# Residue replacements in an antibody Fv against ClpS

The starting design was an antibody Fv modelled against the ATP-dependent Clp protease adapter protein ClpS from Planctomycetia. Every structure and binding outcome here was computed, and none was measured.

Target: MAASDSAVAEPIVRPIAKKPAPKRPPRYNVILWDDPIHTYDYVIEMMQRLFHHSAIEALKIAEEVDMKGRAVCYTTSKEVAELKRDQIQAYGSDPHSSSPNGSMSASIEPTTA

Starting design: VH: QVQLVQSGAEVKKPGSSVKVSCKASGGTLIIYIISWVRQAPGQGLEWMGWILSFKGKTNYAQKFQGRVIITADESSNTAYMELNSLKSEDTAVYYCAKSPLLMYLGGTSIGIGGFDIWGQGTMVTVSS VL: DIVLTQTPLSLPVSLGDQASISCRSSQSLLDSNGNNRLHWYLQKPGQSPKLLIYKASNRASGVPDRFSGSGSGTDFTLKISRVEAEDLGVYFCSQSLQGPPITFGAGTKLELK

Here is the predicted structure of the unmutated complex.
Amino acid sequence: MAASDSAVAEPIVRPIAKKPAPKRPPRYNVILWDDPIHTYDYVIEMMQRLFHHSAIEALKIAEEVDMKGRAVCYTTSKEVAELKRDQIQAYGSDPHSSSPNGSMSASIEPTTA
Amino acid sequence: QVQLVQSGAEVKKPGSSVKVSCKASGGTLIIYIISWVRQAPGQGLEWMGWILSFKGKTNYAQKFQGRVIITADESSNTAYMELNSLKSEDTAVYYCAKSPLLMYLGGTSIGIGGFDIWGQGTMVTVSS
Amino acid sequence: DIVLTQTPLSLPVSLGDQASISCRSSQSLLDSNGNNRLHWYLQKPGQSPKLLIYKASNRASGVPDRFSGSGSGTDFTLKISRVEAEDLGVYFCSQSLQGPPITFGAGTKLELK
């Protein structure tokens, strides 16, 4: 066993000091969820105001929410995604709807990539 | 702010056609419902039809069915109203107007809100 | 087609008067969401119509608070608390419950005595 000590001692001069490789921060999707209370006009305005989407991008998001029940409206860092989710959920009621129930629902999820 | 600017006044003979333009500025026409409303001299307002550009969908008042064609050109941000087989009673000011899109998520019907922006109007005079 | 009947057709006033204009619908204008699909417009001489009140009681942007709308179902009222010179013109009600066709009342001319 004496011969293995010299070889092992050199590789383990700092067995706990190895710095892990930097990891790319995970990206998060902001998800907008369908409901029967809000209009296309509401979604389009909100997407333009909160995310600076063009009218066409906002319209595509509204169509996707309508057709698929949900849409990814933005992809960003976790902290910004949390802020945007909260902004959607605080945006307020649709002035074209008489429902008192306020904002649409949003969530975040990590990207699969 | 959104504005709707219409083409200039026209004088037409009976039996001819007119095509009035309505250009949107400060906004994007594809996300609006554009209606055409006319007003004969000294009279009230008469709705003619609407277009929803991104669906390619139009609806016309029964009175104008077969005589009116409403179109939109996304690239020029302009809507058009063509009225065929003109008669003297078609003498009027023709307005374009936009309304919010009252199309609910998960719904199947298209609603029209109040007309919040109007063009300046286009006088069309039909006389022999 | 939904018929809207406005009364009076002419309303002479002095500046500072309260004015009241009625619009009665041939059928209820409540939609399935509880919205009254009734709107009010002012057309000043030589101008295009301008939206004053949407959905019976909501003032459009920039409309002074001396204008108020009320009513539900078939009977609707527009009130002006203190008439000013800029308020003179023709007032139209309109319904958007059925479109096609959208219909308008015949108009009420607000004019000086």
């Amino acid at each position: 066993m004496a011969a293995s000590d010299s070889a092992v001692a050199e590789p383990i001069v700092r067995p706990i000091a190895k710095k892990p490789a930097p990891k790319r921060p995970p990206r998060y999707n902001v998800i907008l969820w369908d409901d029967p209370i809000h209009t296309y006009d509401y979604v389009i305005e909100m997407m333009q105001r909160l995310f600076h989407h063009s009218a066409i991008e906002a319209l595509k998001i509204a169509e996707e929410v309508d057709m698929k029940g949900r849409a990814v409206c933005y992809t960003t860092s976790k902290e910004v995604a949390e802020l945007k989710r909260d902004q959607i959920q605080a945006y307020g009621s649709d002035p074209h709807s008489s429902s008192p129930n306020g904002s649409m629902s949003a969530s975040i999820e990590p990207t699969t990539a | 702010q959104v504005q709707l600017v219409q083409s200039g006044a026209e004088v037409k003979k009976p039996g001819s056609s007119v095509k009035v333009s309505c250009k949107a500025s400060g906004g994007t026409l594809i996300i609006y419902i554009i209606s055409w409303v006319r007003q004969a001299p000294g009279q009230g307002l008469e709705w003619m039809g609407w277009i929803l550009s991104f669906k390619g969908k139009t609806n016309y008042a029964q009175k104008f069915q077969g005589r009116v064609i409403i179109t939109a050109d996304e690239s020029s941000n302009t809507a058009y109203m063509e009225l065929n087989s003109l008669k003297s009673e078609d003498t009027a000011v023709y307005y374009c107007a936009k309304s919010p899109l009252l199309m609910y998520l998960g719904g199947t019907s298209i609603g029209i809100g109040g007309f919040d922006i109007w063009g300046q109007g286009t006088m069309v005079t039909v006389s022999s | 087609d939904i018929v809207l009947t406005q009364t009076p057709l002419s309303l002479p006033v002095s500046l500072g008067d309260q004015a009241s204009i009625s619009c009665r619908s041939s059928q209820s204008l409540l939609d399935s969401n509880g919205n009254n699909r009734l709107h009010w417009y002012l057309q000043k001489p030589g101008q295009s119509p301008k939206l004053l009140i949407y959905k019976a009681s909501n003032r459009a942007s920039g409309v002074p608070d001396r204008f108020s709308g009320s009513g539900s179902g078939t009977d609707f009222t527009l009130k002006i608390s203190r008439v000013e010179a800029e308020d003179l013109g023709v007032y139209f009600c309109s319904q958007s419950l059925q479109g096609p066709p959208i219909t308008f009342g015949a108009g009420t001319k607000l004019e000086l005595k």

Numbering runs sequentially along each chain. Binder residues are marked HC (heavy chain) or LC (light chain), and unmarked residues belong to the target.

CDR-H3 lay along target residues I37 to D41, with backbone hydrogen bonds from HC M103 to Y40 and from HC L105 to H38. CDR-H1 and CDR-H2 rested on helical residues including A55 and L59, while the light chain hydrogen-bonded to the P95–S98 loop.

## Round 1: HC L101H/M103K/G106R and LC G34H

In CDR-H3, HC L101 and HC M103 packed against Y40, and the HC G106 backbone bonded to D66. LC G34 grazed S98. Predicted affinity fell sharply, and no reliable pose emerged. Polar side chains may suit the Y40 ring poorly, though no single replacement could be blamed.

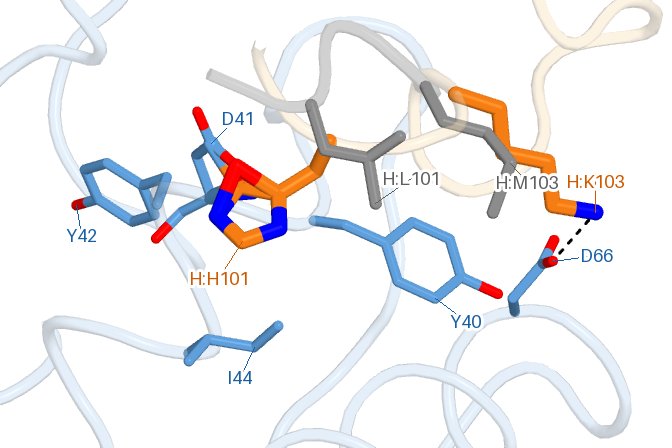
HC L101H/M103K near target Y40, D41 and D66, with old side chains gray, new ones orange and target residues blue. In every panel, a dashed line is a polar contact in that particular model; the text counts only contacts that most of the models share.

## Round 2: HC F54I/L101F/Y104F and LC G34A

HC F54 in CDR-H2 contacted Y40, L59 and E63, and HC L101 also met Y40. HC Y104 packed on I37 and T39 and bonded to the H96 backbone, while LC G34 brushed S98. The calculation strongly disfavored this set. The variant could not be placed confidently, suggesting that hydrophobic character alone did not preserve the fit.

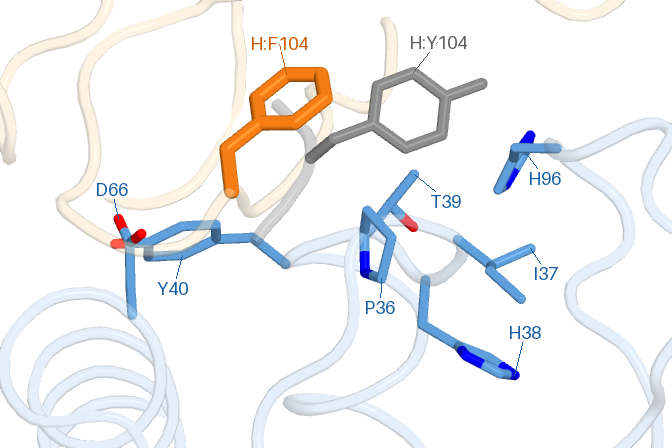
HC Y104F, overlaid on the parent pose, near target I37, T39 and H96.

## Round 3: HC T28D/S99G and LC Y54W

HC T28 in CDR-H1 touched A55, whereas HC S99 and the framework residue LC Y54 had no steady target contact. The combination was predicted to improve binding and became the parent sequence.

LC W54 now packed on P95 and H96, and HC D28 still met A55. HC L105 gained D66, and HC I31 lost L59. The larger indole plausibly bridged a gap to the loop, although its contribution was not isolated.

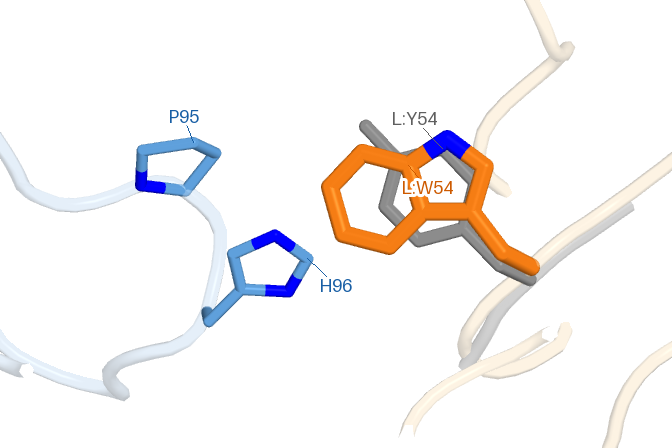
LC Y54W beside target P95 and H96.

## Round 4: HC L105Q and LC N33A/K55R

HC L105 sat among H38, Y40, V43, D66 and M104. LC N33 in CDR-L1 bonded to S98, and LC K55 in CDR-L2 to the P95 backbone. This variant was expected to be a much weaker binder. Its pose was unresolved, but a polar amide in a largely hydrophobic pocket was one plausible cause.

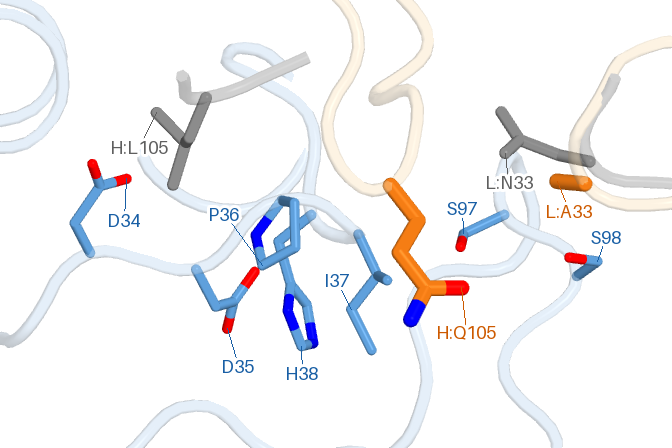
HC L105Q and LC N33A, overlaid on the parent pose, near target H38 and S98.

## Round 5: HC L105F

The same leucine, whose backbone also bonded to H38, was replaced alone. Predicted affinity rose, and the replacement was carried forward.

HC F105 kept packing on H38, Y40, V43 and D66 and added T39, A62 and V65. The larger nonpolar ring probably filled the pocket better, outweighing the loss of the H38 hydrogen bond and the M104 contact.

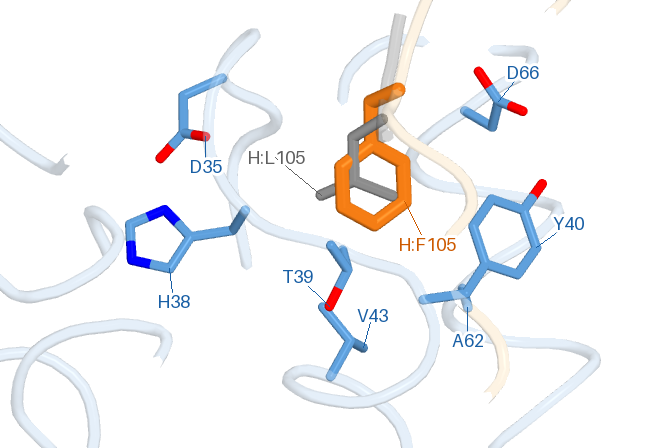
HC L105F among target H38, Y40, V43, A62 and D66.

## Round 6: HC Y104K

HC Y104 lay against I37 and T39 and bonded to the H96 backbone. Lysine was predicted to be deleterious and was not kept. It only skimmed P36 to T39, D66 and S97, so in this background the lost packing and hydrogen bond apparently went uncompensated.

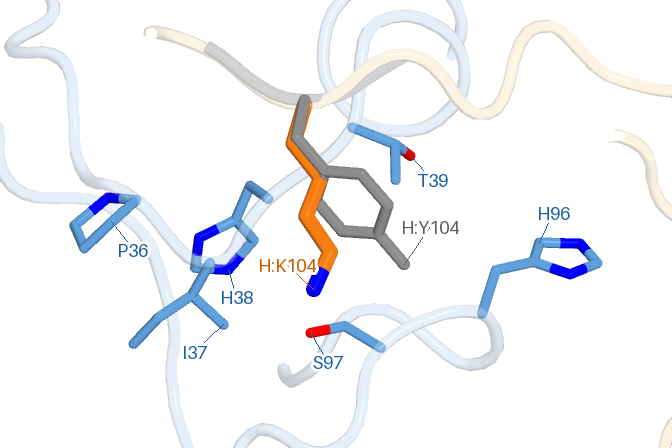
HC Y104K near target I37, T39 and H96.

## Round 7: HC M103I

HC M103 met Y40 through both packing and a backbone hydrogen bond. The replacement was predicted to be neutral, and the parent sequence stood. Isoleucine preserved both interactions, suggesting that either nonpolar side chain could serve.

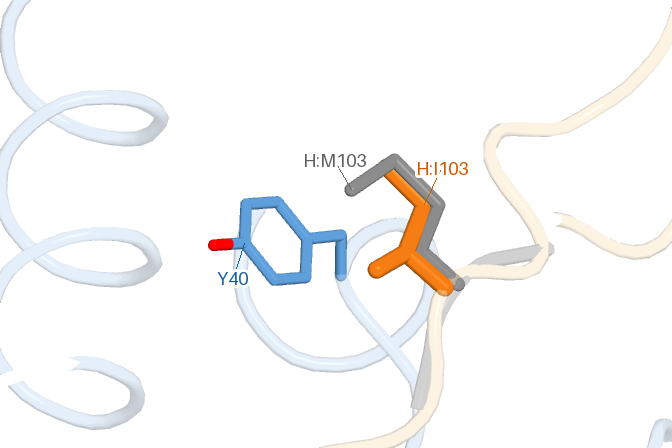
HC M103I beside target Y40.

## Round 8: HC F105Y and LC N33L/N35S/K55L

HC F105 occupied the V43 pocket, while LC N33, LC N35 and LC K55 bonded to S98, H96 and P95, respectively. Together these replacements were predicted to impair binding severely. No dependable pose was found. Burying a hydroxyl, disturbing the light-chain bonds, or both could have been responsible.

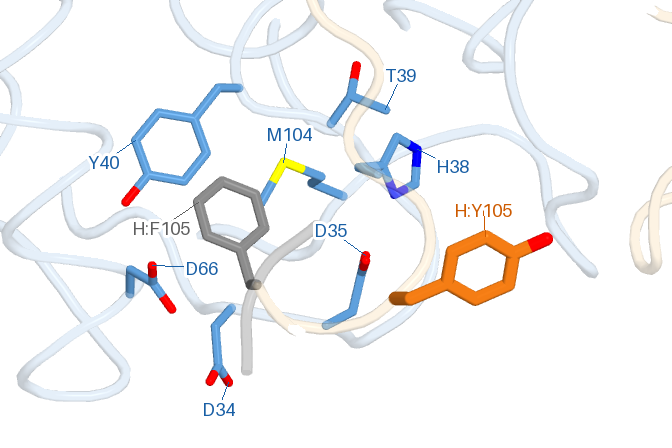
HC F105Y, overlaid on the parent pose, near target H38, Y40 and D66.

## Round 9: HC F54L/M103Q

Both original side chains packed against Y40, with HC F54 also reaching L59 and E63. The pair was heavily disfavored by the calculation and left the binding mode uncertain. Losing an aromatic ring and adding a polar group may have weakened the packing around Y40.

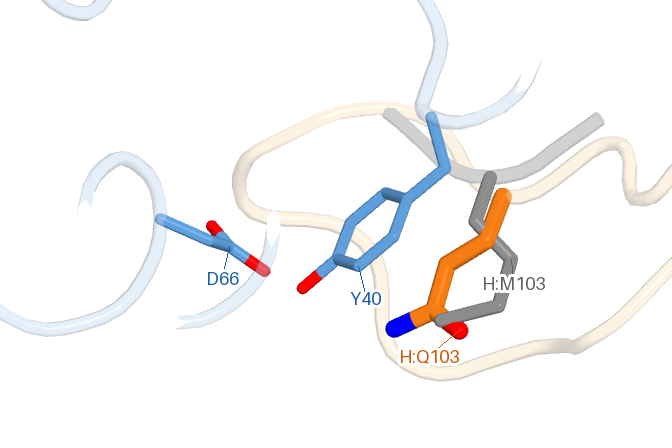
HC M103Q with target Y40 and D66.

## Round 10: HC I30Q/M103I

HC I30 in CDR-H1 touched L59, and HC M103 lay against Y40. This pair was predicted to be beneficial and entered the parent sequence.

HC I103 retained the Y40 interactions. HC Q30 and HC D28 now packed on I56, and HC I31 regained L59. Since HC M103I alone had been neutral, the gain probably came from HC I30Q, perhaps by reseating CDR-H1 on the helix.

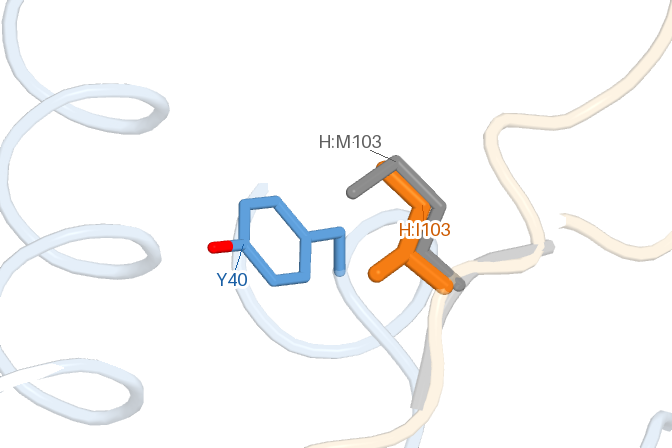
HC M103I next to target Y40.

## Round 11: HC F105L and LC W54Y

These replacements restored the starting residues where HC F105 filled its pocket and LC W54 covered P95 and H96. Predicted affinity dropped steeply. Leucine recovered the H38 backbone bond but lost T39, A62 and V65, and tyrosine made no steady contact. Both smaller side chains seemed to leave useful surface uncovered.

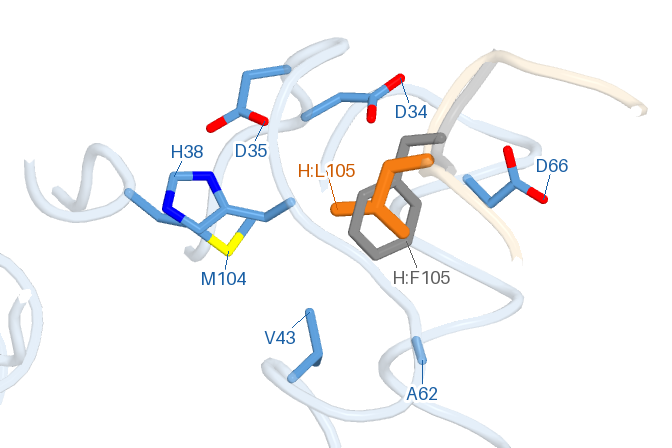
HC F105L among target H38, V43, A62 and M104.

## Round 12: HC Y104K/G114A and LC R37L/S96T

HC Y104 contacted I37, T39 and H96, and LC R37 grazed H96. HC G114 and LC S96, in the two CDR3 loops, had no steady target contact. The variant was expected to be a stronger binder and became the parent sequence.

HC K104 made only glancing contacts, the other new residues made no steady ones, and HC F105 gained D34. These contacts did not explain the result. Because HC Y104K alone had been deleterious, the surrounding sequence probably mattered.

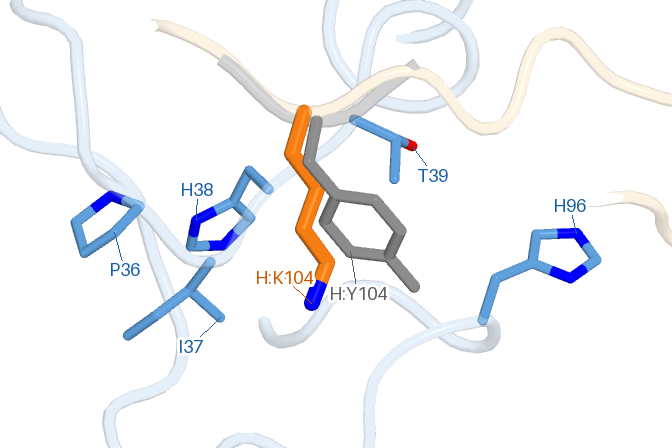
HC Y104K alongside target P36 to T39 and H96.

## Round 13: HC Q30Y/P100E/L101S/F105L

HC Q30 touched I56, HC P100 touched D41, and HC F105 filled its pocket. HC L101 packed on Y40 and bonded to the D41 backbone. The set was predicted to be highly deleterious, with no trustworthy pose. Glutamate near the acidic D41 may have compounded the loss of hydrophobic packing.

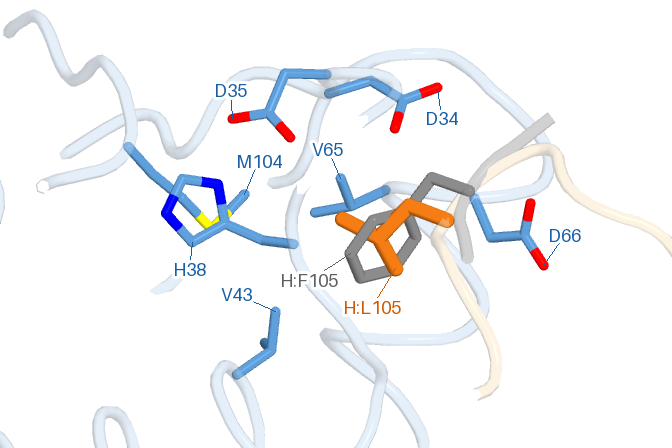
HC F105L near target H38, V43 and V65.

## Round 14: HC F105D and LC K55H

HC F105 packed from D34 across to D66, and LC K55 bonded to the P95 backbone. Predicted affinity fell markedly. HC D105 merely brushed D66, LC H55 only grazed S98, and HC D28 lost I56. A short carboxylate was probably ill suited to a hydrophobic pocket with acidic edges, though the lost P95 bond may also have contributed.

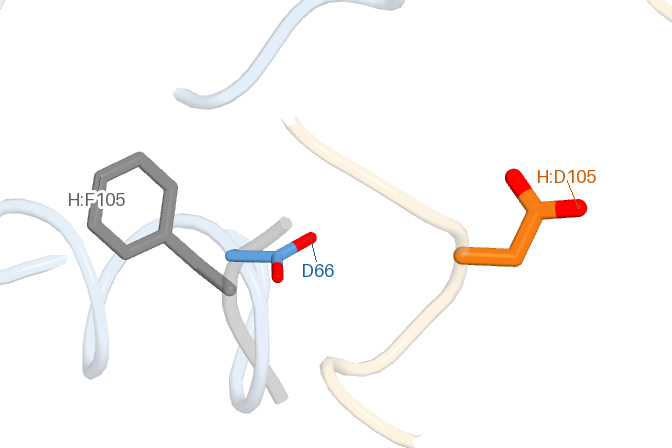
HC F105D near target D66, with the parent binder overlaid on the variant's pose.

## Round 15: HC D28Y/I31A/L101G/F105L

HC D28 met I56, and HC I31 packed on I44, A55 and L59. HC L101 engaged Y40 and D41, and HC F105 sat in its pocket. The calculation strongly disfavored this variant and could not settle its pose. Shrinking three hydrophobic side chains likely removed too much packing.

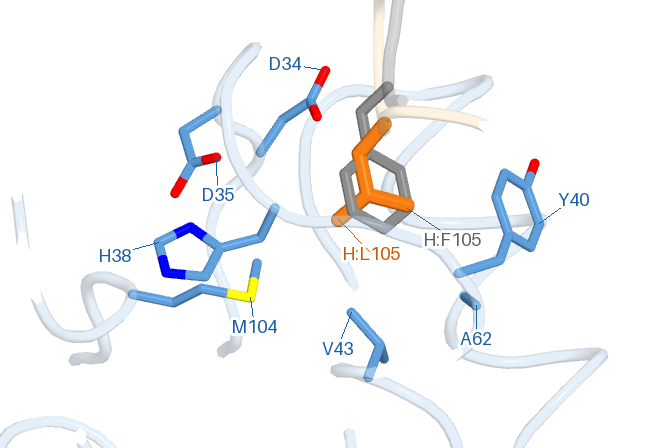
HC F105L near target Y40, V43 and A62.

## The best design and what the target favors

The round 12 design ranked best, carrying HC T28D/I30Q/S99G/M103I/Y104K/L105F/G114A and LC R37L/Y54W/S96T. It had a confidently modelled interface and was expected to bind far more strongly than the starting design.

Final design: VH: QVQLVQSGAEVKKPGSSVKVSCKASGGDLQIYIISWVRQAPGQGLEWMGWILSFKGKTNYAQKFQGRVIITADESSNTAYMELNSLKSEDTAVYYCAKGPLLIKFGGTSIGIGAFDIWGQGTMVTVSS VL: DIVLTQTPLSLPVSLGDQASISCRSSQSLLDSNGNNLLHWYLQKPGQSPKLLIWKASNRASGVPDRFSGSGSGTDFTLKISRVEAEDLGVYFCSQTLQGPPITFGAGTKLELK

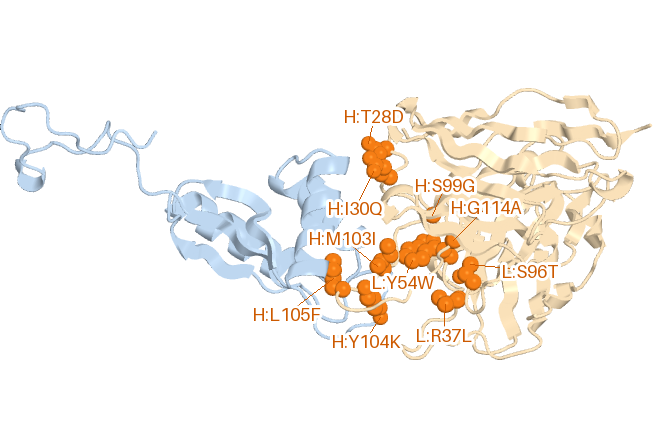
The final complex, with the target pale blue, the binder pale orange and side chains that differ from the start as orange spheres.

The predictions most clearly favored phenylalanine at HC 105, in the pocket lined by H38, Y40, V43, A62 and V65. Around Y40, they favored keeping HC F54, HC L101 and either methionine or isoleucine at HC 103, along with the CDR-H3 backbone bonds to Y40, D41 and D66.

On the helical face, the favored arrangement paired hydrophobic HC I31 with HC D28 and HC Q30 against I56. At the P95–S98 loop, it combined the broad ring of LC W54 with hydrogen bonds from LC N33 and LC K55.

The calculations argued against smaller or polar side chains at HC 105, polar ones against Y40, and disturbing the light-chain hydrogen bonds. Those warnings came from combined replacements, so each individual penalty remained uncertain.